Student: How can a small binder hold a surface where greasy leucine, valine and proline side chains lie among charged lysines and arginines? That is the problem posed by this mRNA interferase from Deinococci.

Target: MKQPASESATLERGQIVLVDFGERGQAEVSFKRPAVVVTNNFANYYAPLVTVIPITSQGLDNIYPMQLLLPYTQTGLPKDSKAQVELIGHIRKDRIVRPVGRLSAELLGELDRRIREHLAL

Starting minibinder: QSRRTRIRRLYDYFRRRRDDLTVEEIARAMAEVDPELAASFLRWDDPNAGEGSATENAVDFLQIYLS

In silico complex, binder last:
């Protein structure tokens, strides 16, 4: 029994996934980054594309208003990081390498507030 | 040389290996660079812990850590 490739594994809003952004730039091998899934769960199940917000552990001393600090105790990630709402974008599900964490309900609510503000909704 | 540069070199070391390392061997190698790095790895709530290759999981950890 072979483990299937999990390109269509059930994704949930608020999950943190490792994403392969491919051969962008000359450092293609190091272009995998964590990102939080923010597409609604109906779309997460049925659509080939999902919307994500990239996460970085850099620049934590400068958190801009559209960014959200993510304490590691509320993400399951190895260290504190921030979500960069200004970098919101779509990816194909087959670019998802695997799950690596999940936002707490509290952080997801805070992220939702940042998204609404940034997009003027 | 910066801490980030040393960690990047460790990433390259793990990524290029042909054999799998144990969690203990990985943590030991990380601790030689920085004990806090090893602590972060051992603390990580990895959804894949105990599955597949520990070395591949460590490569993913370092990509997250450096991102």
């Amino acid at each position: 029994m072979k483990q299937p490739a999990s390109e269509s594994a059930t994704l949930e809003r608020g999950q943190i996934v490792l994403v392969d952004f491919g051969e962008r730039g000359q450092a293609e091998v190091s272009f995998k980054r964590p990102a939080v899934v923010v597409t609604n769960n109906f779309a997460n199940y049925y659509a080939p594309l999902v919307t994500v917000i990239p996460i970085t552990s850099q620049g934590l001393d400068n958190i801009y208003p559209m960014q959200l600090l993510l304490p590691y105790t509320q993400t399951g990630l190895p260290k504190d990081s921030k979500a960069q709402v200004e970098l919101i974008g779509h990816i194909r599900k087959d670019r998802i390498v695997r799950p690596v964490g999940r936002l707490s309900a509290e952080l997801l609510g805070e992220l939702d507030r940042r998204i609404r503000e940034h997009l003027a909704l | 040389q910066s801490r980030r540069t040393r960690i990047r070199r460790l990433y390259d070391y793990f990524r290029r290996r042909r054999d799998d390392l144990t969690v203990e061997e990985i943590a030991r190698a990380m601790a030689e660079v920085d004990p806090e790095l090893a602590a972060s790895f051992l603390r990580w709530d990895d959804p894949n812990a105990g599955e597949g290759s520990a070395t591949e999981n460590a490569v993913d950890f370092l990509q997250i850590y450096l991102s």

Tutor: It has to cover nonpolar patches while leaving polar groups with partners or water. The structures and outcomes here are computed, so real binding may differ.

Student: Binder Arg8 has no steady contact, Asn48 rests on target Arg98, and Tyr65 lies against target Lys79, its backbone hydrogen-bonding to Ser57. Is R8L/N48D/Y65W likely to reinforce the interaction?

Tutor: No, it is predicted to undermine it badly. No reliable bound arrangement emerges, so contacts cannot identify a culprit.

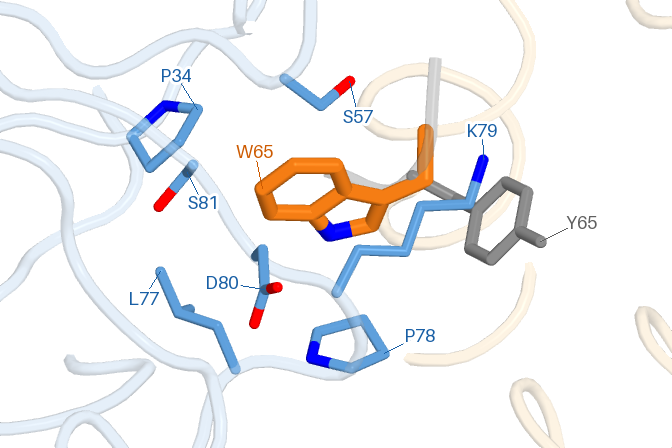
Y65W near target Ser57, Pro78 and Lys79, with the old side chain gray, the new one orange and target residues blue. In every panel, a dashed line is a polar contact in that particular model; a bond that most other predictions lack is treated as absent in the text.

Student: Binder Asp46 forms a salt bridge with target Arg98, and Gln63 leans on target Lys32. Does D46Y/Q63W/Y65D make a weaker binder?

Tutor: Yes, much weaker in prediction, with no clear placement. Losing the charge pair or Tyr65's ring might contribute.

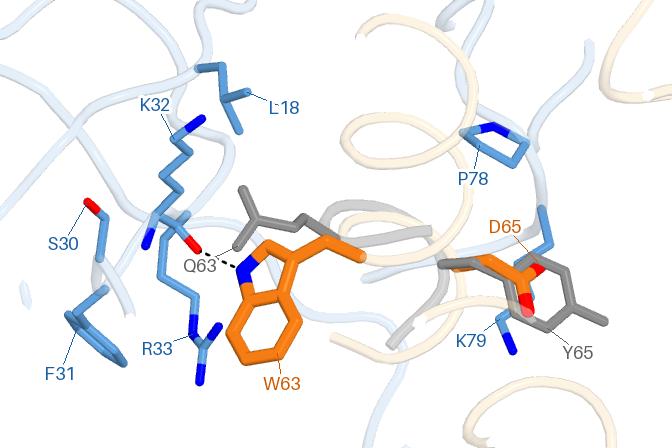
Q63W and Y65D near target Lys32, Arg33 and Lys79.

Student: Binder Arg4 grazes target Gln58, while Asp60 touches target Leu18 and pairs with Arg98's charge. True or false: R4L/N48G/D60V costs binding.

Tutor: False; predicted binding is about the same. Val60 lies against target Arg98, which Gly48 only brushes, and Leu4 has no steady partner. Contacts gained elsewhere may offset the lost salt bridge. The parent sequence stays.

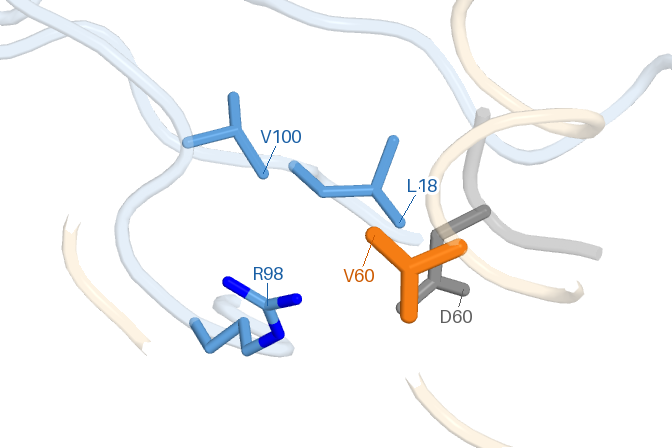
D60V beside target Leu18, Arg98 and Val100.

Student: Binder Pro47 sits on target Pro99 and Val100, and Ser67's backbone hydrogen-bonds to target Thr56 and Ser57. With P47F/N48F/S67R, is binding stronger or weaker?

Tutor: Far weaker, the model predicts, and the binder's position is uncertain. Three larger side chains may be hard to accommodate.

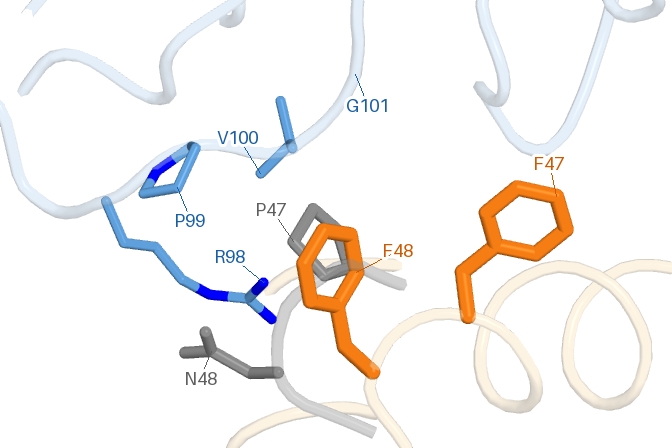
P47F and N48F laid onto the earlier pose, near target Arg98, Pro99 and Val100.

Student: Q63K/Y65T changes the binder residues facing target Lys32 and Lys79. Will the target be bound less tightly?

Tutor: Yes, much less tightly, by prediction. No trustworthy complex forms. Lysine facing lysine could repel, and threonine offers less surface than tyrosine.

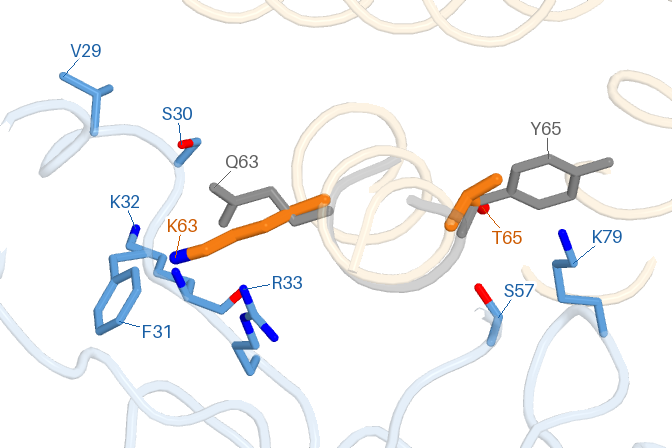
Q63K and Y65T laid onto the earlier pose, near target Lys32 and Lys79.

Student: Is D46W/Y65Q/S67G favourable, given those residues' links to target Arg98, Lys79 and the Thr56 region?

Tutor: No, it is predicted to be very unfavourable, without a settled binding mode. A salt bridge and a ring go together, and glycine may loosen the binder's tail.

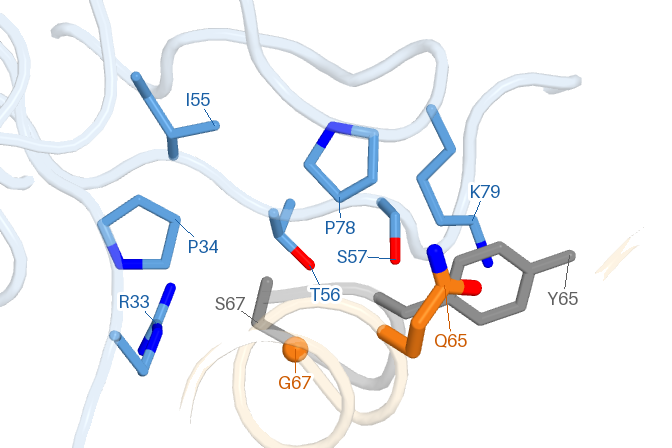
S67G and Y65Q near target Thr56, Ser57 and Lys79.

Student: Binder Phe61 rests on target Pro78. Is P47Y/F61Y/S67Y likely to reinforce the interaction?

Tutor: No, it likely undermines it severely. The model cannot place the binder with confidence; added bulk or a poorly accommodated hydroxyl could be responsible.

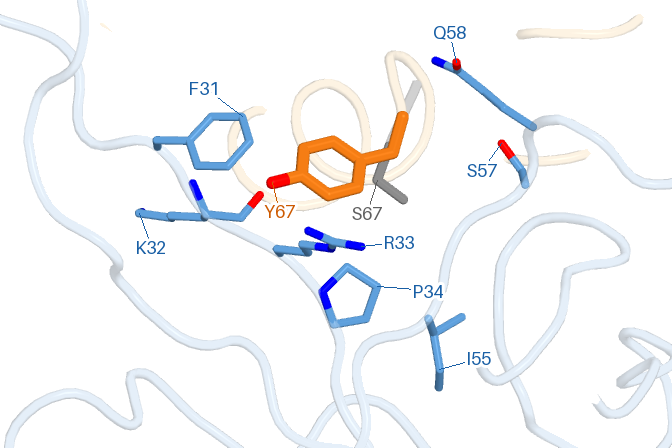
S67Y near target Lys32, Arg33 and Pro34.

Student: Binder Arg15 just reaches target Val29. Does R15K/D60L/Y65M, which also replaces partners of target Arg98 and Lys79, weaken binding?

Tutor: Yes, greatly, in the model. Lys15 has no steady contact, Leu60 meets target Arg98 and Val100, and Met65 covers Pro78 and Lys79. But binder Trp44 loses its hold on Arg98 and Val100. Since an earlier variant tolerates losing Asp60's charge, that alone seems an insufficient explanation.

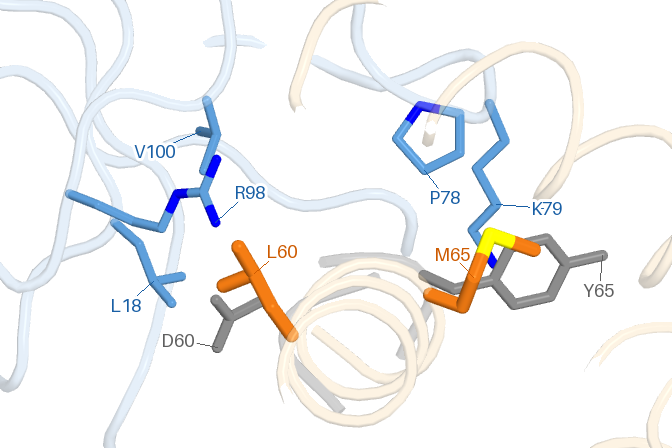
Y65M and D60L near target Pro78, Lys79, Arg98 and Val100.

Student: Binder Arg43 lies on target Tyr72, Asp45 skims Gly76 and Val100, and Ile64 covers Pro78 and Val100. True or false: R43K/D45E/I64V costs binding.

Tutor: True, much predicted binding is lost. Val64 keeps those partners, but Lys43 and Glu45 have none. The binder shifts, separating its Trp44 from target Leu77 and Pro78 and breaking its Asp46 salt bridge. Even conservative swaps can apparently upset the fit.

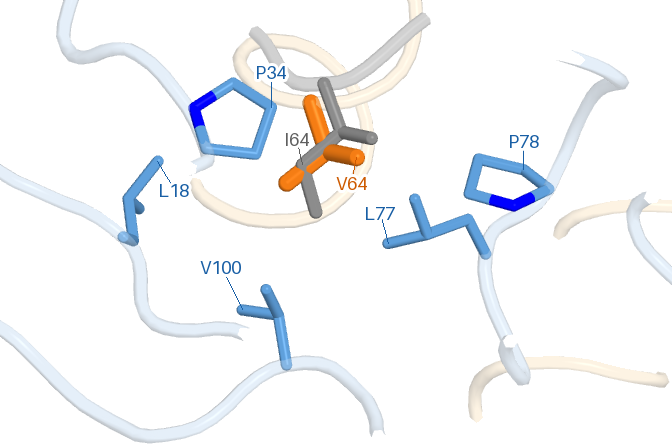
I64V among target Leu18, Pro78 and Val100.

Student: Binder Trp44 touches target Leu77, Pro78, Arg98 and Val100, and hydrogen-bonds to the backbone of Gly76 and Val100. Is W44F/Y65W/S67A stronger or weaker?

Tutor: Much weaker, as predicted. Phe44 keeps only target Pro78 and Val100, Trp65 covers Pro78 and Lys79, and Ala67's backbone bonds to Thr56 and Gln58. Binder Pro47 loses its contacts too, so the hold around Val100 may be too thin in this sequence.

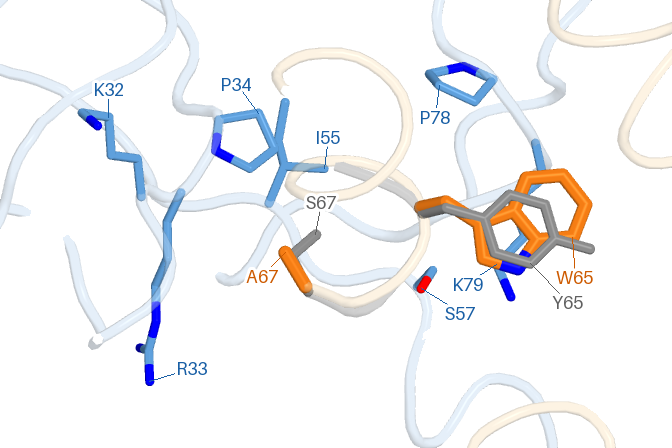
S67A and Y65W near target Pro34, Ser57, Pro78 and Lys79.

Student: R4G/D45E/F61N alters two glancing contacts and the ring on target Pro78. Is the target held less tightly?

Tutor: Yes, far less tightly in the prediction, which finds no dependable arrangement. Polar asparagine may be a poor cover for proline.

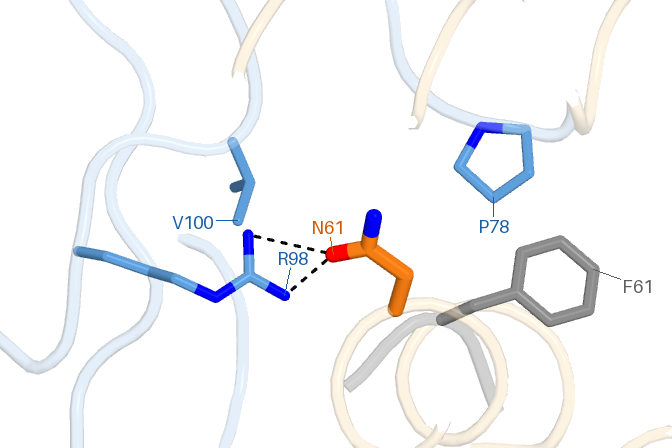
F61N near target Pro78, Arg98 and Val100.

Student: Is N48Y/D60F/I64W, at binder positions facing target Arg98, Leu18 and Pro78, favourable?

Tutor: No, the predicted effect is strongly unfavourable, with placement unresolved. Three new aromatic rings may crowd the site.

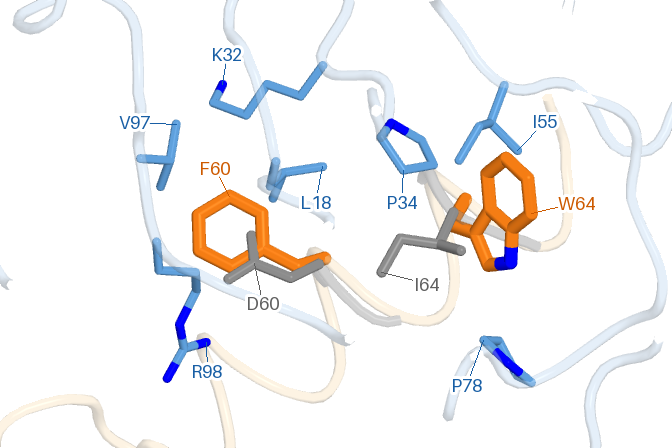
I64W and D60F near target Leu18, Pro78 and Arg98.

Student: Binder Tyr11 brushes target Val29. Is Y11M/D45E/F61A likely to reinforce the interaction?

Tutor: No, it likely undermines it greatly, leaving no convincing complex. Removing the ring from target Pro78 is plausible as a cause, but D45E recurs in these losses too.

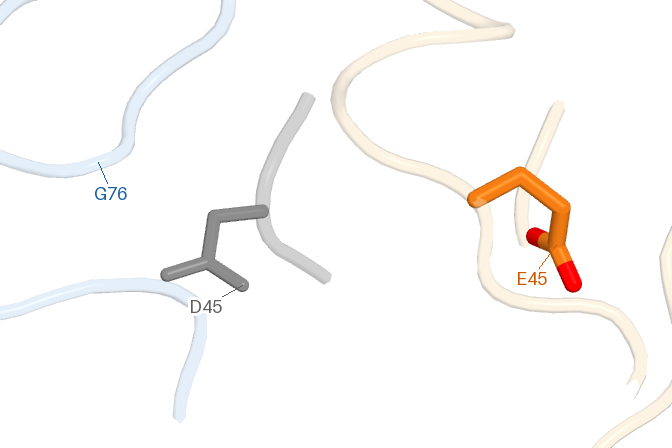
D45E laid onto the earlier pose, beside target Gly76.

Student: R8F/N48F replaces a binder residue with no steady partner and one touching target Arg98. Is this a weaker binder?

Tutor: Yes, predicted to be far weaker, and again not reliably placed. Position 48 may lack room for a ring, though every loss involving Arg8 also changes Asn48, so blame is uncertain.

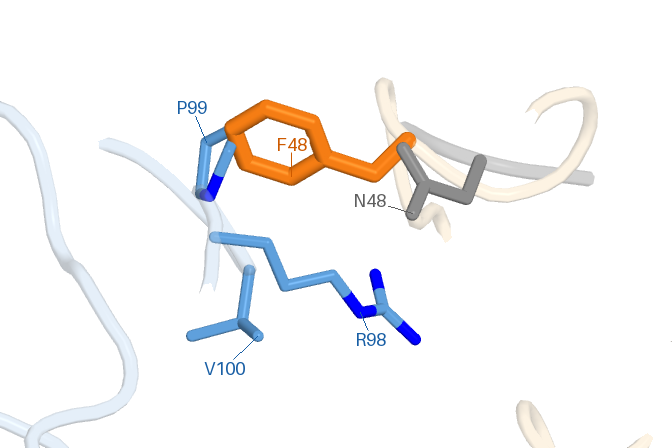
N48F laid onto the earlier pose, near target Arg98, Pro99 and Val100.

Student: Y11R/Y65W replaces the tyrosines at target Val29 and Lys79. True or false: it costs binding.

Tutor: False; predicted binding improves, and this becomes the parent sequence. Arg11 now rests on target Val29, while Trp65 keeps the Lys79 contact and Ser57 backbone bond. Binder Ser40 gains a hydrogen bond to target Pro78's backbone and binder Gln63 reaches Val29 and Ser30, though some other hydrogen bonds go. Trp65 also appears in losing steps, so its companions evidently matter.

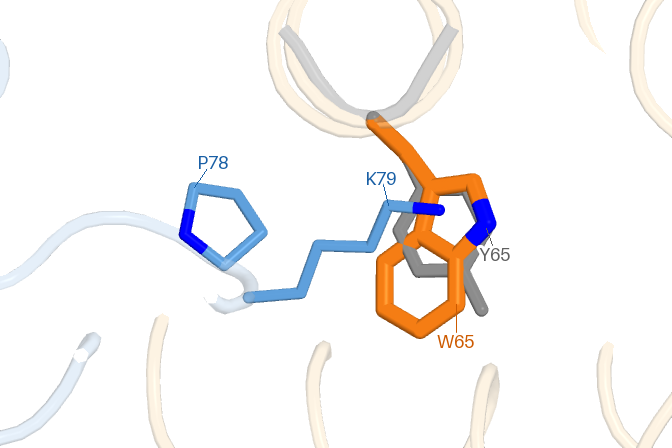
Y65W against target Pro78 and Lys79.

Student: In this parent sequence, Pro47, Glu51 and Glu56 have no steady target contact. Is P47R/E51Q/E56Q stronger or weaker?

Tutor: Stronger, the model predicts, and all three are carried forward. Arg47 grazes target Gly76, Gln51 settles against target Arg98, and Gln56 stays free. Binder Trp65 adds a backbone bond to target Lys79. The new contacts may help, but no swap is isolated.

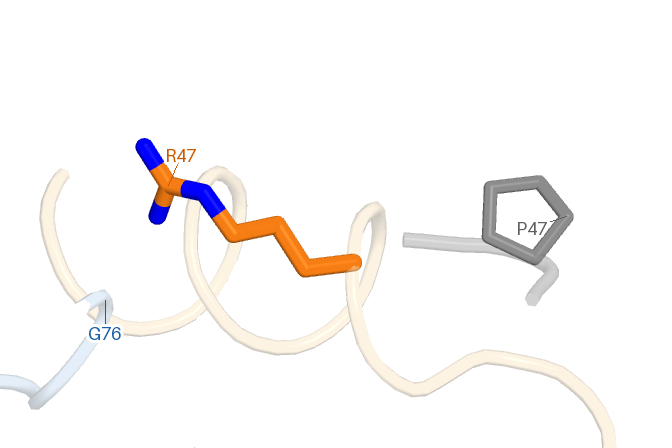
P47R near target Gly76, with the old binder laid onto the new pose.

Student: Binder Trp44 now touches target Leu77, Pro78 and Val100; Gly52 has no steady partner; Ser67 touches target Pro34 and bonds through its backbone to Thr56 and Gln58. Is the target bound less tightly after W44F/G52V/S67A?

Tutor: No, more tightly in prediction, giving a new parent sequence. Phe44 retains target Pro78 and Val100, and Ala67 retains the Thr56 bond. Val52 lies against target Arg98, Gln51 hydrogen-bonds to it, and binder Ile64 reaches target Pro34. That extra support may explain why W44F and S67A, part of an earlier loss, are acceptable here.

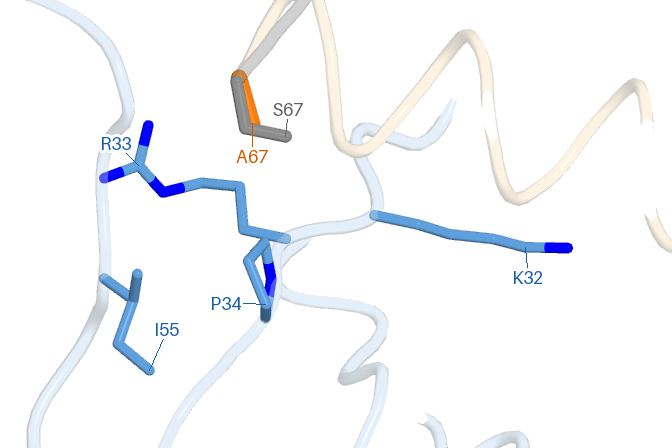
S67A near target Lys32, Arg33 and Pro34.

Student: Binder Arg43 lies on target Tyr72, Gln63 touches Lys32 and hydrogen-bonds to its backbone, and Leu66 skims Ser57 and Gln58. Is R43Q/Q63V/L66M favourable?

Tutor: No, it is predicted to be unfavourable, so the parent sequence stays. Met66 gains a backbone bond to target Gln58, but Gln43 leaves Tyr72 and Val63 keeps Lys32 without the hydrogen bond. Binder Ile64 also loses target Leu18. Those losses probably outweigh the gains.

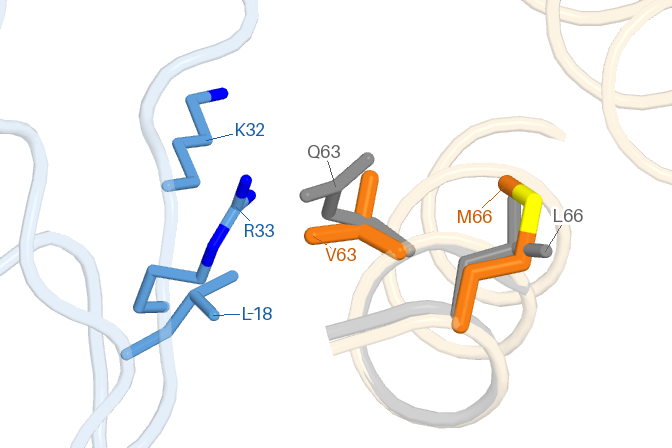
Q63V and L66M near target Leu18, Lys32 and Arg33.

Student: Which design is best overall?

Tutor: The one carrying Y11R/W44F/P47R/E51Q/G52V/E56Q/Y65W/S67A, which has a confidently modelled interface and is predicted to bind far better than the start.

Its sequence: QSRRTRIRRLRDYFRRRRDDLTVEEIARAMAEVDPELAASFLRFDDRNAGQVSATQNAVDFLQIWLA

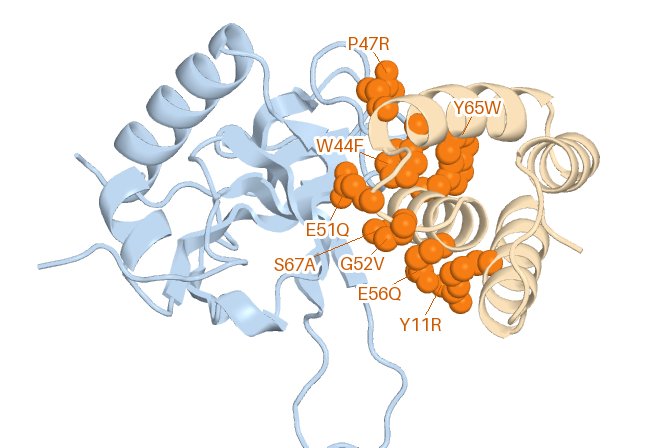
The final complex, with the target pale blue, the binder pale orange and side chains that differ from the start as orange spheres.

Student: What does this target want from a binder?

Tutor: The predictions favour a nonpolar centre: binder Phe44, Phe61, Ile64 and Trp65 around target Pro78, with Phe44 and Ile64 also covering Val100, and Trp65 lying along Lys79. Target Arg98 takes mixed company: hydrogen bonds from binder Gln51 and Asn57, nonpolar contact from Val52, and a salt bridge from Asp60 that may be replaceable.

At the edges, they favour binder Arg43 on target Tyr72, Gln63 bonding to the backbone of target Lys32, and a small residue at binder position 67, whose backbone meets target Thr56. They argue against rings at binder position 48, extra bulk at 64 or 67, and giving up the rings at 61 or 65. These patterns come from grouped swaps, and the same swap can fare differently in different company.